Q: A tryptophan in a loop marks the site on this target, a bacterial DUF2203 family protein.

The target is: MKLFTVEEANRLLPKVRAIVEEIQRAHRQLRAFREEARRAAQKSEANGGIDGGALFAAALVGMSERILELETLGVQLKDCERGLVDFPHLRDGRVVLLCWHVGEGDQIEWWHEWDAGFAGRQRL

The starting binder, a nanobody, is: QVQLQESGGGLVQAGGSLRLSCAASGSIESITQAGWYRQAPGKQREFVAISIGGQTAEAGSVKGRFTISRDNAKNTVYLQMNSLEPEDTAVYYCNVRIKRQSYWGQGTQVTVSA

Structure prediction before any mutation:
């Protein structure tokens, strides 16, 4: 597990934002295709729609690759719909989580206890 | 109330190994975090290793040489220290977190001779 300083997390934030926005996009695409795939299965289509299947497969692969990229960076994805991530951080002799989501600015402003989640956020 | 007892410190030659233990006793509920810290004479206490959520982290100066582990059945935290160097000489303190409270041990001396 990587422990981040606030400075390290802020330096990584432009890259994390880009990755998370791709995850959000893929999540929306998978949701939209779920209904399309359900309708196709109900109609018993003999020839696979190569465009629909290719788009679904690309979204799955893309999302999985972006999630793995976050894990490799040591960043925890908490909500792919909201674009919520946490960065493990040492604070006062314990591990806490620096907290940020896509709707926030270009600097991390929040942290919470390991077991508290988004609702327990406190300003830095 | 929780009490911590460190053990396993002592004098060792450079390149040697030691295993520190920290046994927690008293009113023990689940340990949510466990860690090791050290303080050399005239220096501030510094982070060594931590275990939380099935994951571990080590300070850069000890990464690859020191390993934290836990035995939850015995409420015991360990620090395996390999390839010890004189710069590792310090008092080592364990820290555990239970119900959002931190508890510190009294410390155990580790001395690494050249």
């Amino acid at each position: 597990m990587k422990l981040f300083t606030v400075e390290e997390a802020n330096r990584l934030l432009p890259k994390v934002r880009a990755i998370v926005e791709e995850i959000q996009r893929a999540h929306r695409q998978l949701r939209a295709f779920r209904e399309e795939a359900r309708r196709a299965a109900q109609k018993s289509e003999a020839n696979g729609g190569i465009d629909g299947g290719a788009l679904f497969a690309a979204a799955l692969v893309g999302m999985s690759e972006r999630i793995l990229e976050l894990e490799t960076l040591g960043v925890q994805l908490k909500d792919c719909e909201r674009g919520l991530v946490d960065f493990p951080h040492l604070r006062d002799g314990r591990v806490v989580l620096l907290c940020w989501h896509v709707g926030e600015g270009d600097q991390i402003e929040w942290w919470h206890e390991w077991d508290a989640g988004f609702a327990g956020r406190q300003r830095l | 109330q929780v009490q911590l007892q460190e053990s396993g410190g002592g004098l060792v030659q450079a390149g040697g190994s030691l295993r520190l233990s920290c046994a927690a006793s008293g009113s023990i509920e689940s340990i949510t975090q466990a860690g090791w810290y050290r303080q050399a004479p005239g220096k501030q206490r510094e982070f060594v290793a931590i275990s939380i959520g099935g994951q571990t982290a080590e300070a850069g100066s000890v990464k690859g040489r020191f390993t934290i582990s836990r035995d939850n059945a015995k409420n015991t935290v360990y620090l395996q220290m390999n390839s010890l160097e004189p710069e590792d000489t310090a008092v080592y303190y364990c820290n555990v977190r239970i119900k959002r409270q931190s508890y510190w041990g009294q410390g155990t001396q580790v001395t690494v001779s050249a």

How are its variants judged?

A: Each is compared with the incumbent, the best design so far. All structures and outcomes here are computed, and none is measured. Residues are numbered sequentially along each chain, not by an antibody scheme.

Q: The binder's I52, in CDR2, rests against target M1, V95 and W114. What's I52Q likely to do to binding?

A: Likely diminish it greatly, and no reliable pose emerges. Those target residues form a hydrophobic patch, where a polar amide would probably shed water without finding hydrogen bonds to compensate.

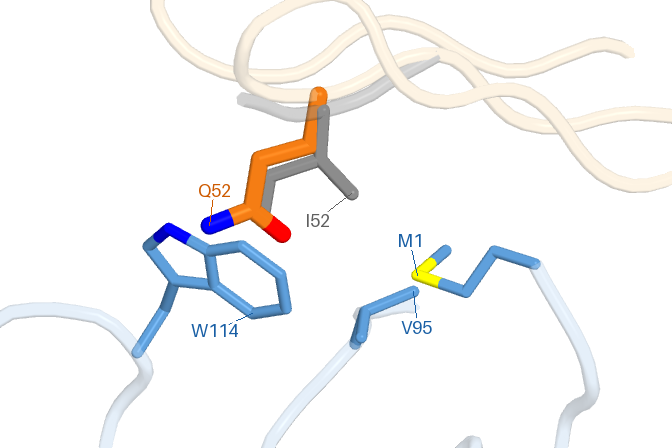
I52Q laid onto the earlier pose, with the old side chain gray, the new one orange, and target M1, V95 and W114 blue. Only one of the repeated predictions is pictured each time, with dashes for its possible hydrogen bonds; some don't hold up in repeat predictions, and the text doesn't count them.

Q: The binder's R97, in CDR3, forms a salt bridge with target E113 and lies against target R94. With R97L, would the binder hold on more firmly?

A: Yes, more firmly by prediction, and this variant becomes the incumbent. Leucine loses the salt bridge but still contacts R94, as binder Q33 now does too. Removing the repulsion between neighbouring arginines probably outweighs the lost charge pair.

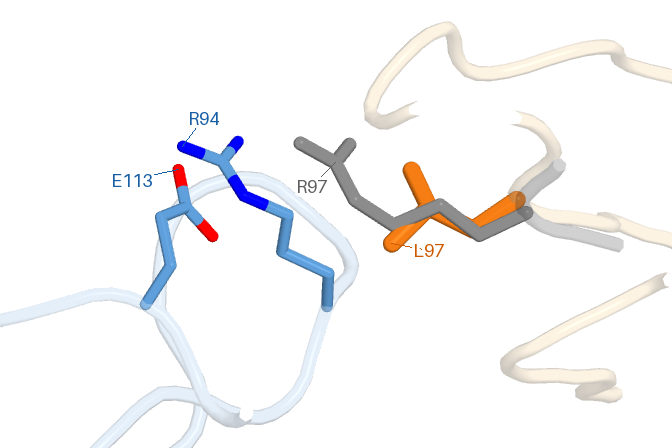
R97L beside target R94 and E113.

Q: In this incumbent, CDR3's R100 touches target E113 and makes a salt bridge with target D115. Does the R100Y variant outperform it at binding?

A: No, it is predicted to underperform badly, with no dependable placement on the target. Tyrosine can donate a hydrogen bond, but that seems a poor replacement for a positive charge beside an acidic loop.

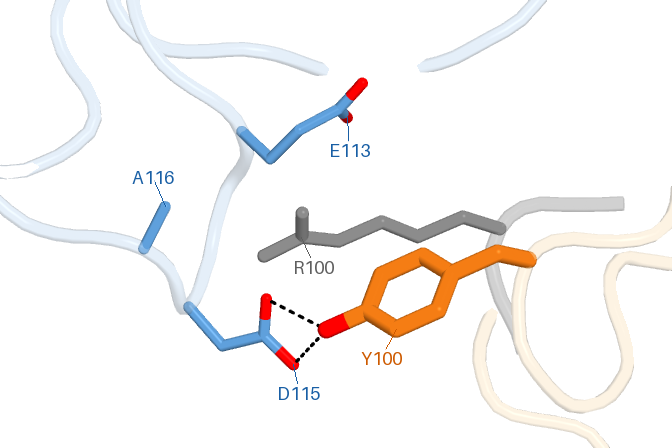
R100Y with target E113, D115 and A116.

Q: What's R100F, facing the same acidic residues, likely to do to binding?

A: Likely diminish it sharply, and the pose is again uncertain. A bare aromatic ring offers carboxylates neither a complementary charge nor a conventional hydrogen bond, which may explain the loss.

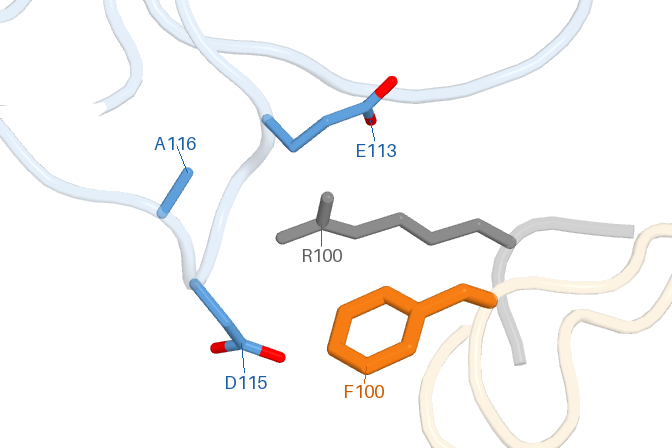
R100F near target E113, D115 and A116.

Q: The binder's N95, in CDR3, only grazes target G93. Would N95Q give a firmer hold?

A: No, the predicted hold is about as firm as before, so asparagine stays. The longer glutamine reaches the backbone of G93 to make a hydrogen bond, but the cost of ordering a more flexible side chain may cancel the benefit.

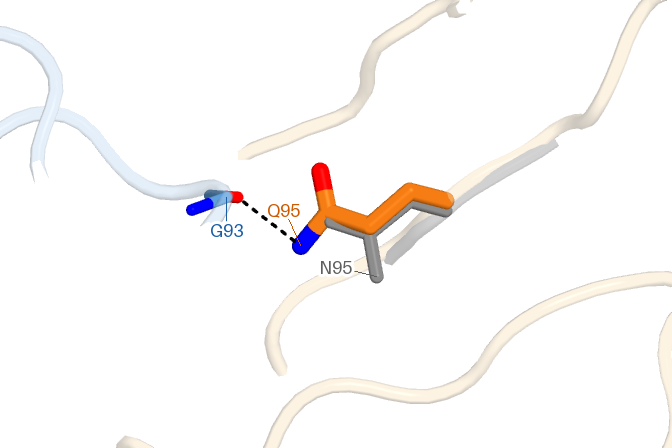
N95Q next to target G93.

Q: The binder's L97 leans on target R94. Does the L97T variant outperform the incumbent?

A: No, they perform alike in the predictions, and leucine is kept. Threonine hardly reaches R94, while binder I50 picks up a contact with it. This suggests that the earlier gain owes more to removing arginine than to leucine's particular shape.

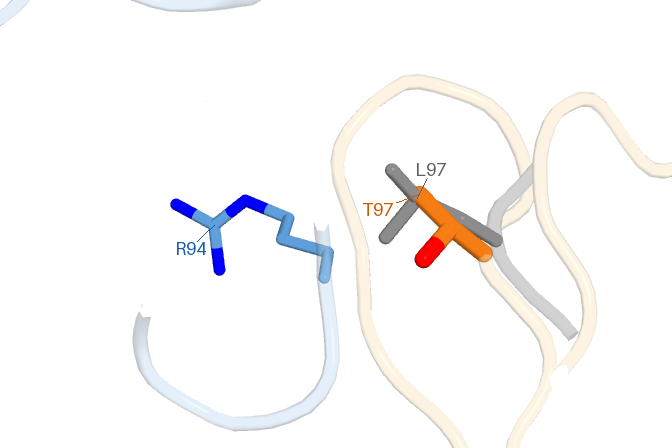
L97T alongside target R94.

Q: Back at the binder's R100, which meets target E113 and D115, what's R100I likely to do?

A: Likely weaken binding severely, leaving no trustworthy pose. Aromatic bulk therefore seems not to be the whole problem here, since a smaller, aliphatic side chain also fails to stand in for arginine.

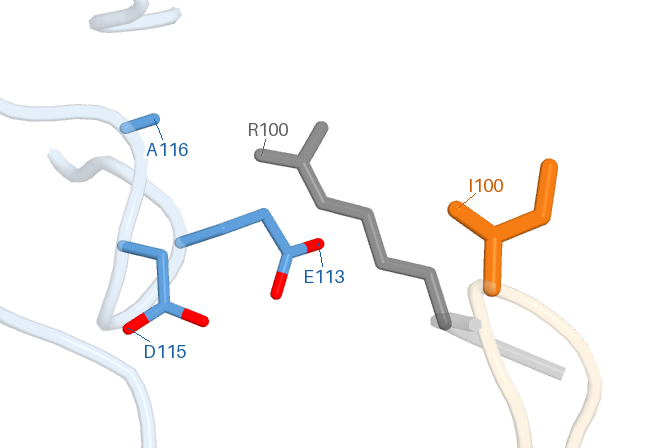
R100I with target E113, D115 and A116.

Q: The binder's Q55, in CDR2, lies against target M1. With Q55F, would the binder grip more firmly?

A: No, it is expected to grip far less firmly. Phenylalanine often pairs well with methionine, but this variant has no credible pose, so there are no contacts to explain the drop.

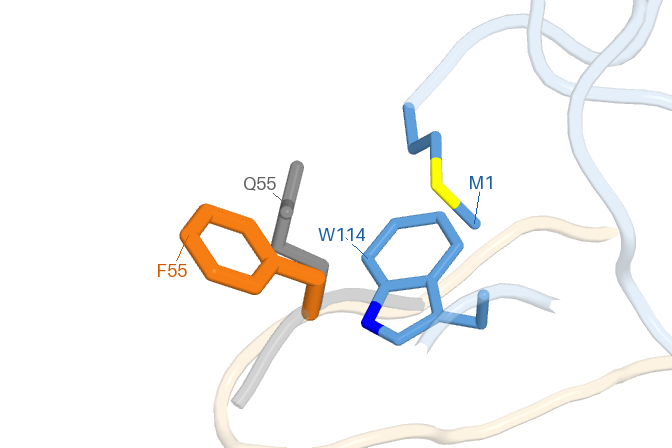
Q55F laid onto the earlier pose, with target M1 and W114.

Q: R100S puts a small polar residue in place of the binder's partner for target D115. Does this variant outperform the incumbent?

A: No, its predicted binding is far poorer and its placement unclear. Polarity alone apparently isn't enough. Every replacement tried here removes both the charge and the long, flexible arm that carries it to D115, the likeliest common cause.

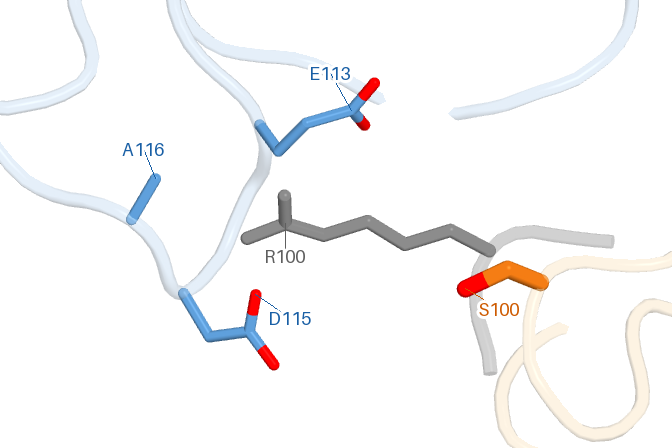
R100S near target E113, D115 and A116.

Q: Returning to the binder's I52, on target M1, V95 and W114, what's I52L likely to do to binding?

A: Likely nothing, so the incumbent stands. Leucine touches the same residues, though binder Q33 loses its contact with target R94. The patch seems to tolerate a differently branched hydrophobic side chain of equal size.

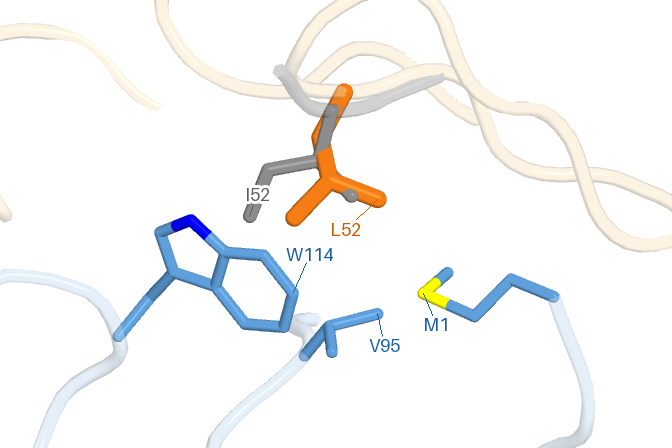
I52L among target M1, V95 and W114.

Q: Would Q55V, at the binder's glutamine beside target M1, make the hold firmer?

A: No, much less firm by prediction, with no convincing pose. Both a large and a small hydrophobic replacement fare badly, so glutamine's polarity or its effect on the loop's shape may matter. The contacts don't settle it.

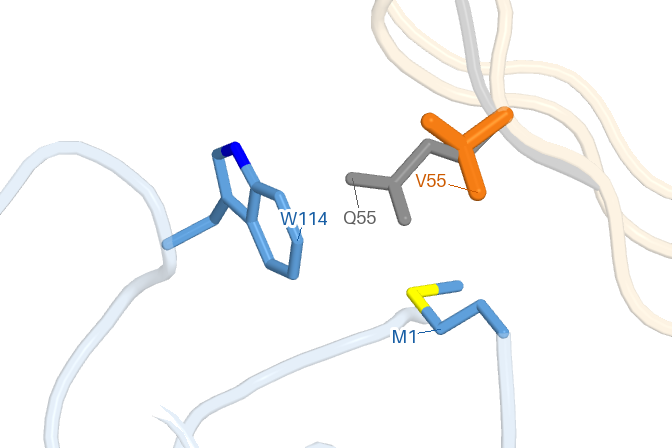
Q55V laid onto the earlier pose, with target M1 and W114.

Q: I52V shortens the binder's side chain on target M1, V95 and W114. Does this variant outperform the incumbent?

A: Yes, it is predicted to outperform, and it takes over, carrying R97L with it. Valine keeps the same partners, while binder I50 replaces binder Q33 against target R94. Losing one carbon may let CDR2 settle more comfortably while still covering the hydrophobic patch.

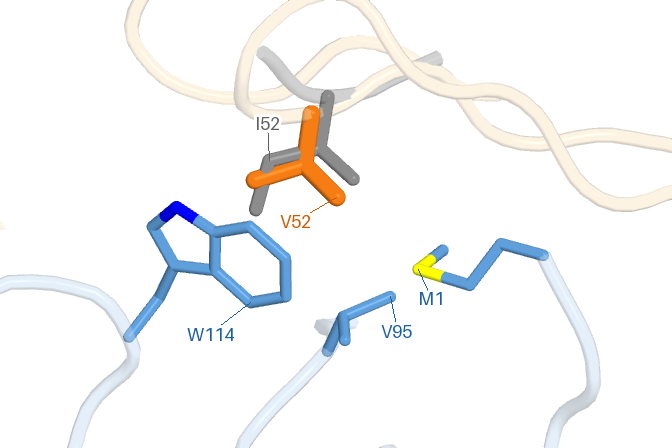
I52V among target M1, V95 and W114.

Q: The binder's S102, in CDR3, has no consistent contact with the target. What's S102L likely to do to binding?

A: Likely enhance it, and the substitution joins R97L and I52V in the incumbent. Leucine reaches target G93, and binder N95 now hydrogen-bonds to that glycine's backbone. Glycine leaves its main chain accessible, so leucine may cover it and shelter the neighbouring bond.

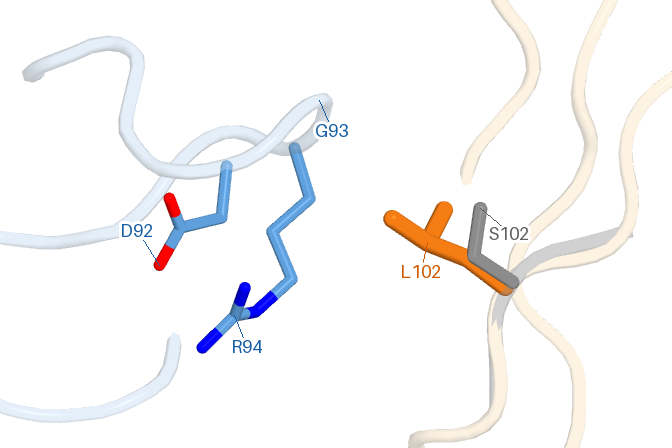
S102L with target D92, G93 and R94.

Q: The binder's G53, in CDR2, just brushes target W114. With G53P, would the binder hold on more firmly?

A: No, about as firmly as before in the predictions, so glycine stays. Proline's ring does sit against W114, but it also restricts the backbone, which may offset the added contact.

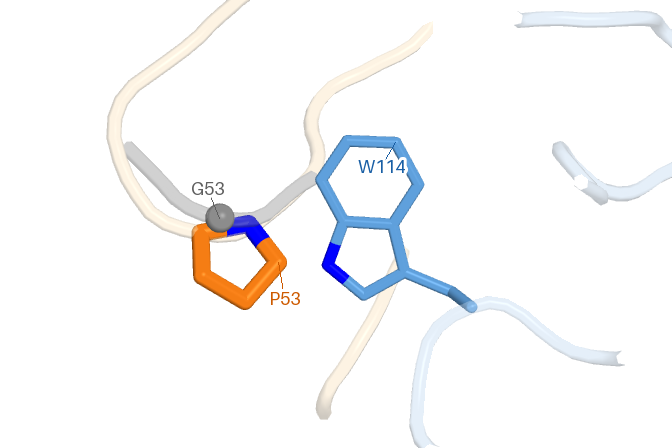
G53P beside target W114.

Q: The binder's A57, also in CDR2, now touches target M1 and L3. Does the A57P variant outperform the incumbent?

A: No, their computed binding is alike, and alanine is retained. Proline keeps both contacts. Binder T56 loses its backbone hydrogen bond with M1, while binder Q55 gains a bond to M1's backbone. Binder Y37 also meets target L90, and binder W104 meets target G93. The gains and the loss appear to balance.

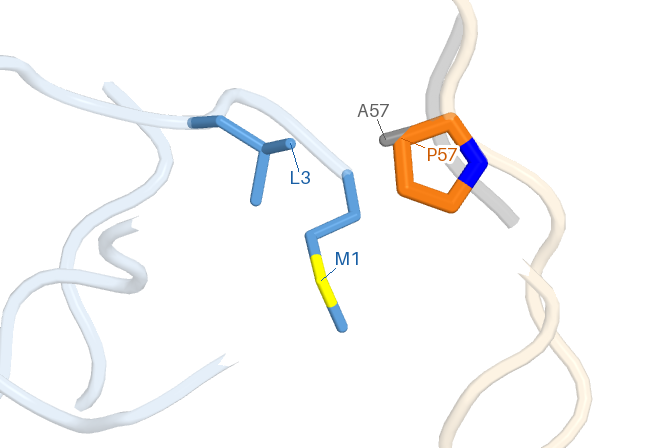
A57P with target M1 and L3.

Q: The binder's V52 nestles against target M1, V95 and W114. What's V52W likely to do to binding?

A: Likely diminish it, so valine stays. Tryptophan keeps those partners and adds target L3, but M1 loses both its backbone hydrogen bond with binder T56 and its contact with binder A57. The large ring probably wedges CDR2 away from the start of the target chain.

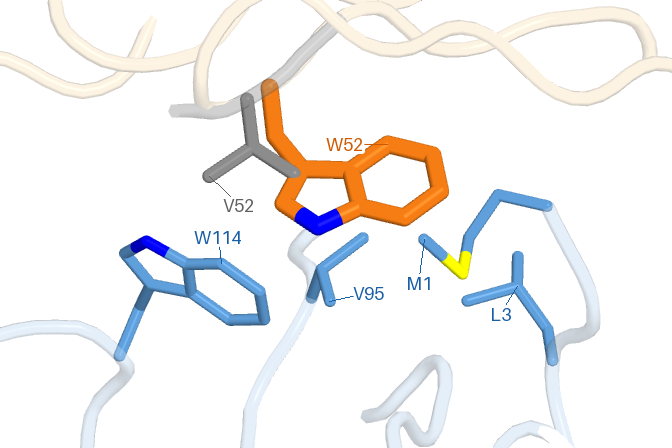
V52W among target M1, L3, V95 and W114.

Q: The incumbent's N95 hydrogen-bonds to the backbone of target G93. Would N95R give a firmer hold?

A: No, the modelled hold is far weaker. Arginine still touches G93 but bonds to the backbone of target D92 instead, and binder L102 loses its contact with G93. Since glutamine is tolerated in an earlier incumbent, the trouble may be arginine's greater length crowding the leucine, or its charge near target R94.

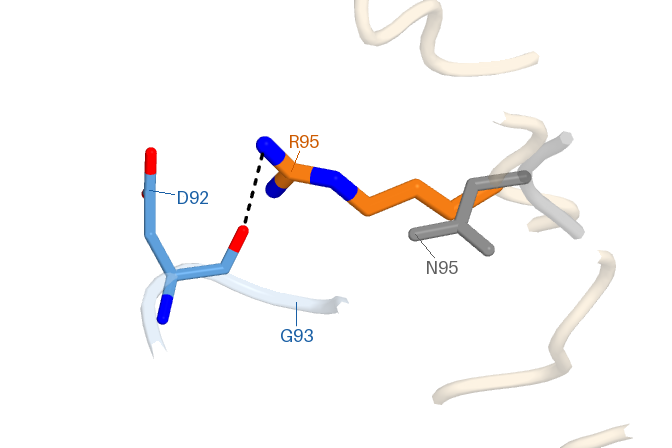
N95R with target D92 and G93.

Q: Which design comes out best overall?

A: The one combining I52V, R97L and S102L. It is predicted to bind far better than the starting nanobody, and its interface is modelled with confidence.

Its sequence is: QVQLQESGGGLVQAGGSLRLSCAASGSIESITQAGWYRQAPGKQREFVAISVGGQTAEAGSVKGRFTISRDNAKNTVYLQMNSLEPEDTAVYYCNVLIKRQLYWGQGTQVTVSA

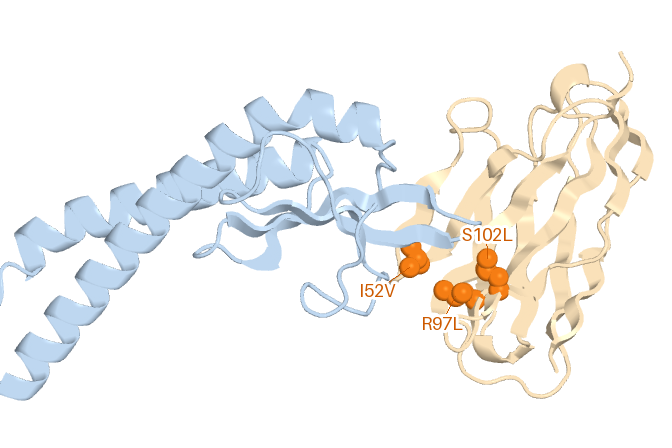
The whole final complex, with the target pale blue, the binder pale orange, and the side chains from I52V, R97L and S102L as orange spheres.

Q: What does this target want from a binder?

A: The predictions favor a compact hydrophobic side chain at binder position 52, against target M1, V95 and W114, with valine the best of those tried. Nearby, they favor keeping binder Q55 and a hydrogen bond to M1's backbone. Charge needs to suit its immediate neighbours: arginine at binder position 100 for target E113 and D115, but an uncharged leucine or threonine at 97, beside target R94. Target G93 is best served by leucine at binder position 102 with an amide at 95.

The rest of the modelled interface is untested by substitution apart from position 57, where alanine and proline do equally well. Binder Q33 and Y37 hydrogen-bond to the backbones of target V95 and G93 respectively, binder F47 covers target L3 and L90, and binder I50 lies on target R94 and V95.

In the binder, the predictions argue against glutamine or tryptophan at 52, hydrophobic replacements at 55, arginine at 95 or 97, and giving up R100. An extra contact alone is no assurance of better predicted binding, especially when it displaces an existing one.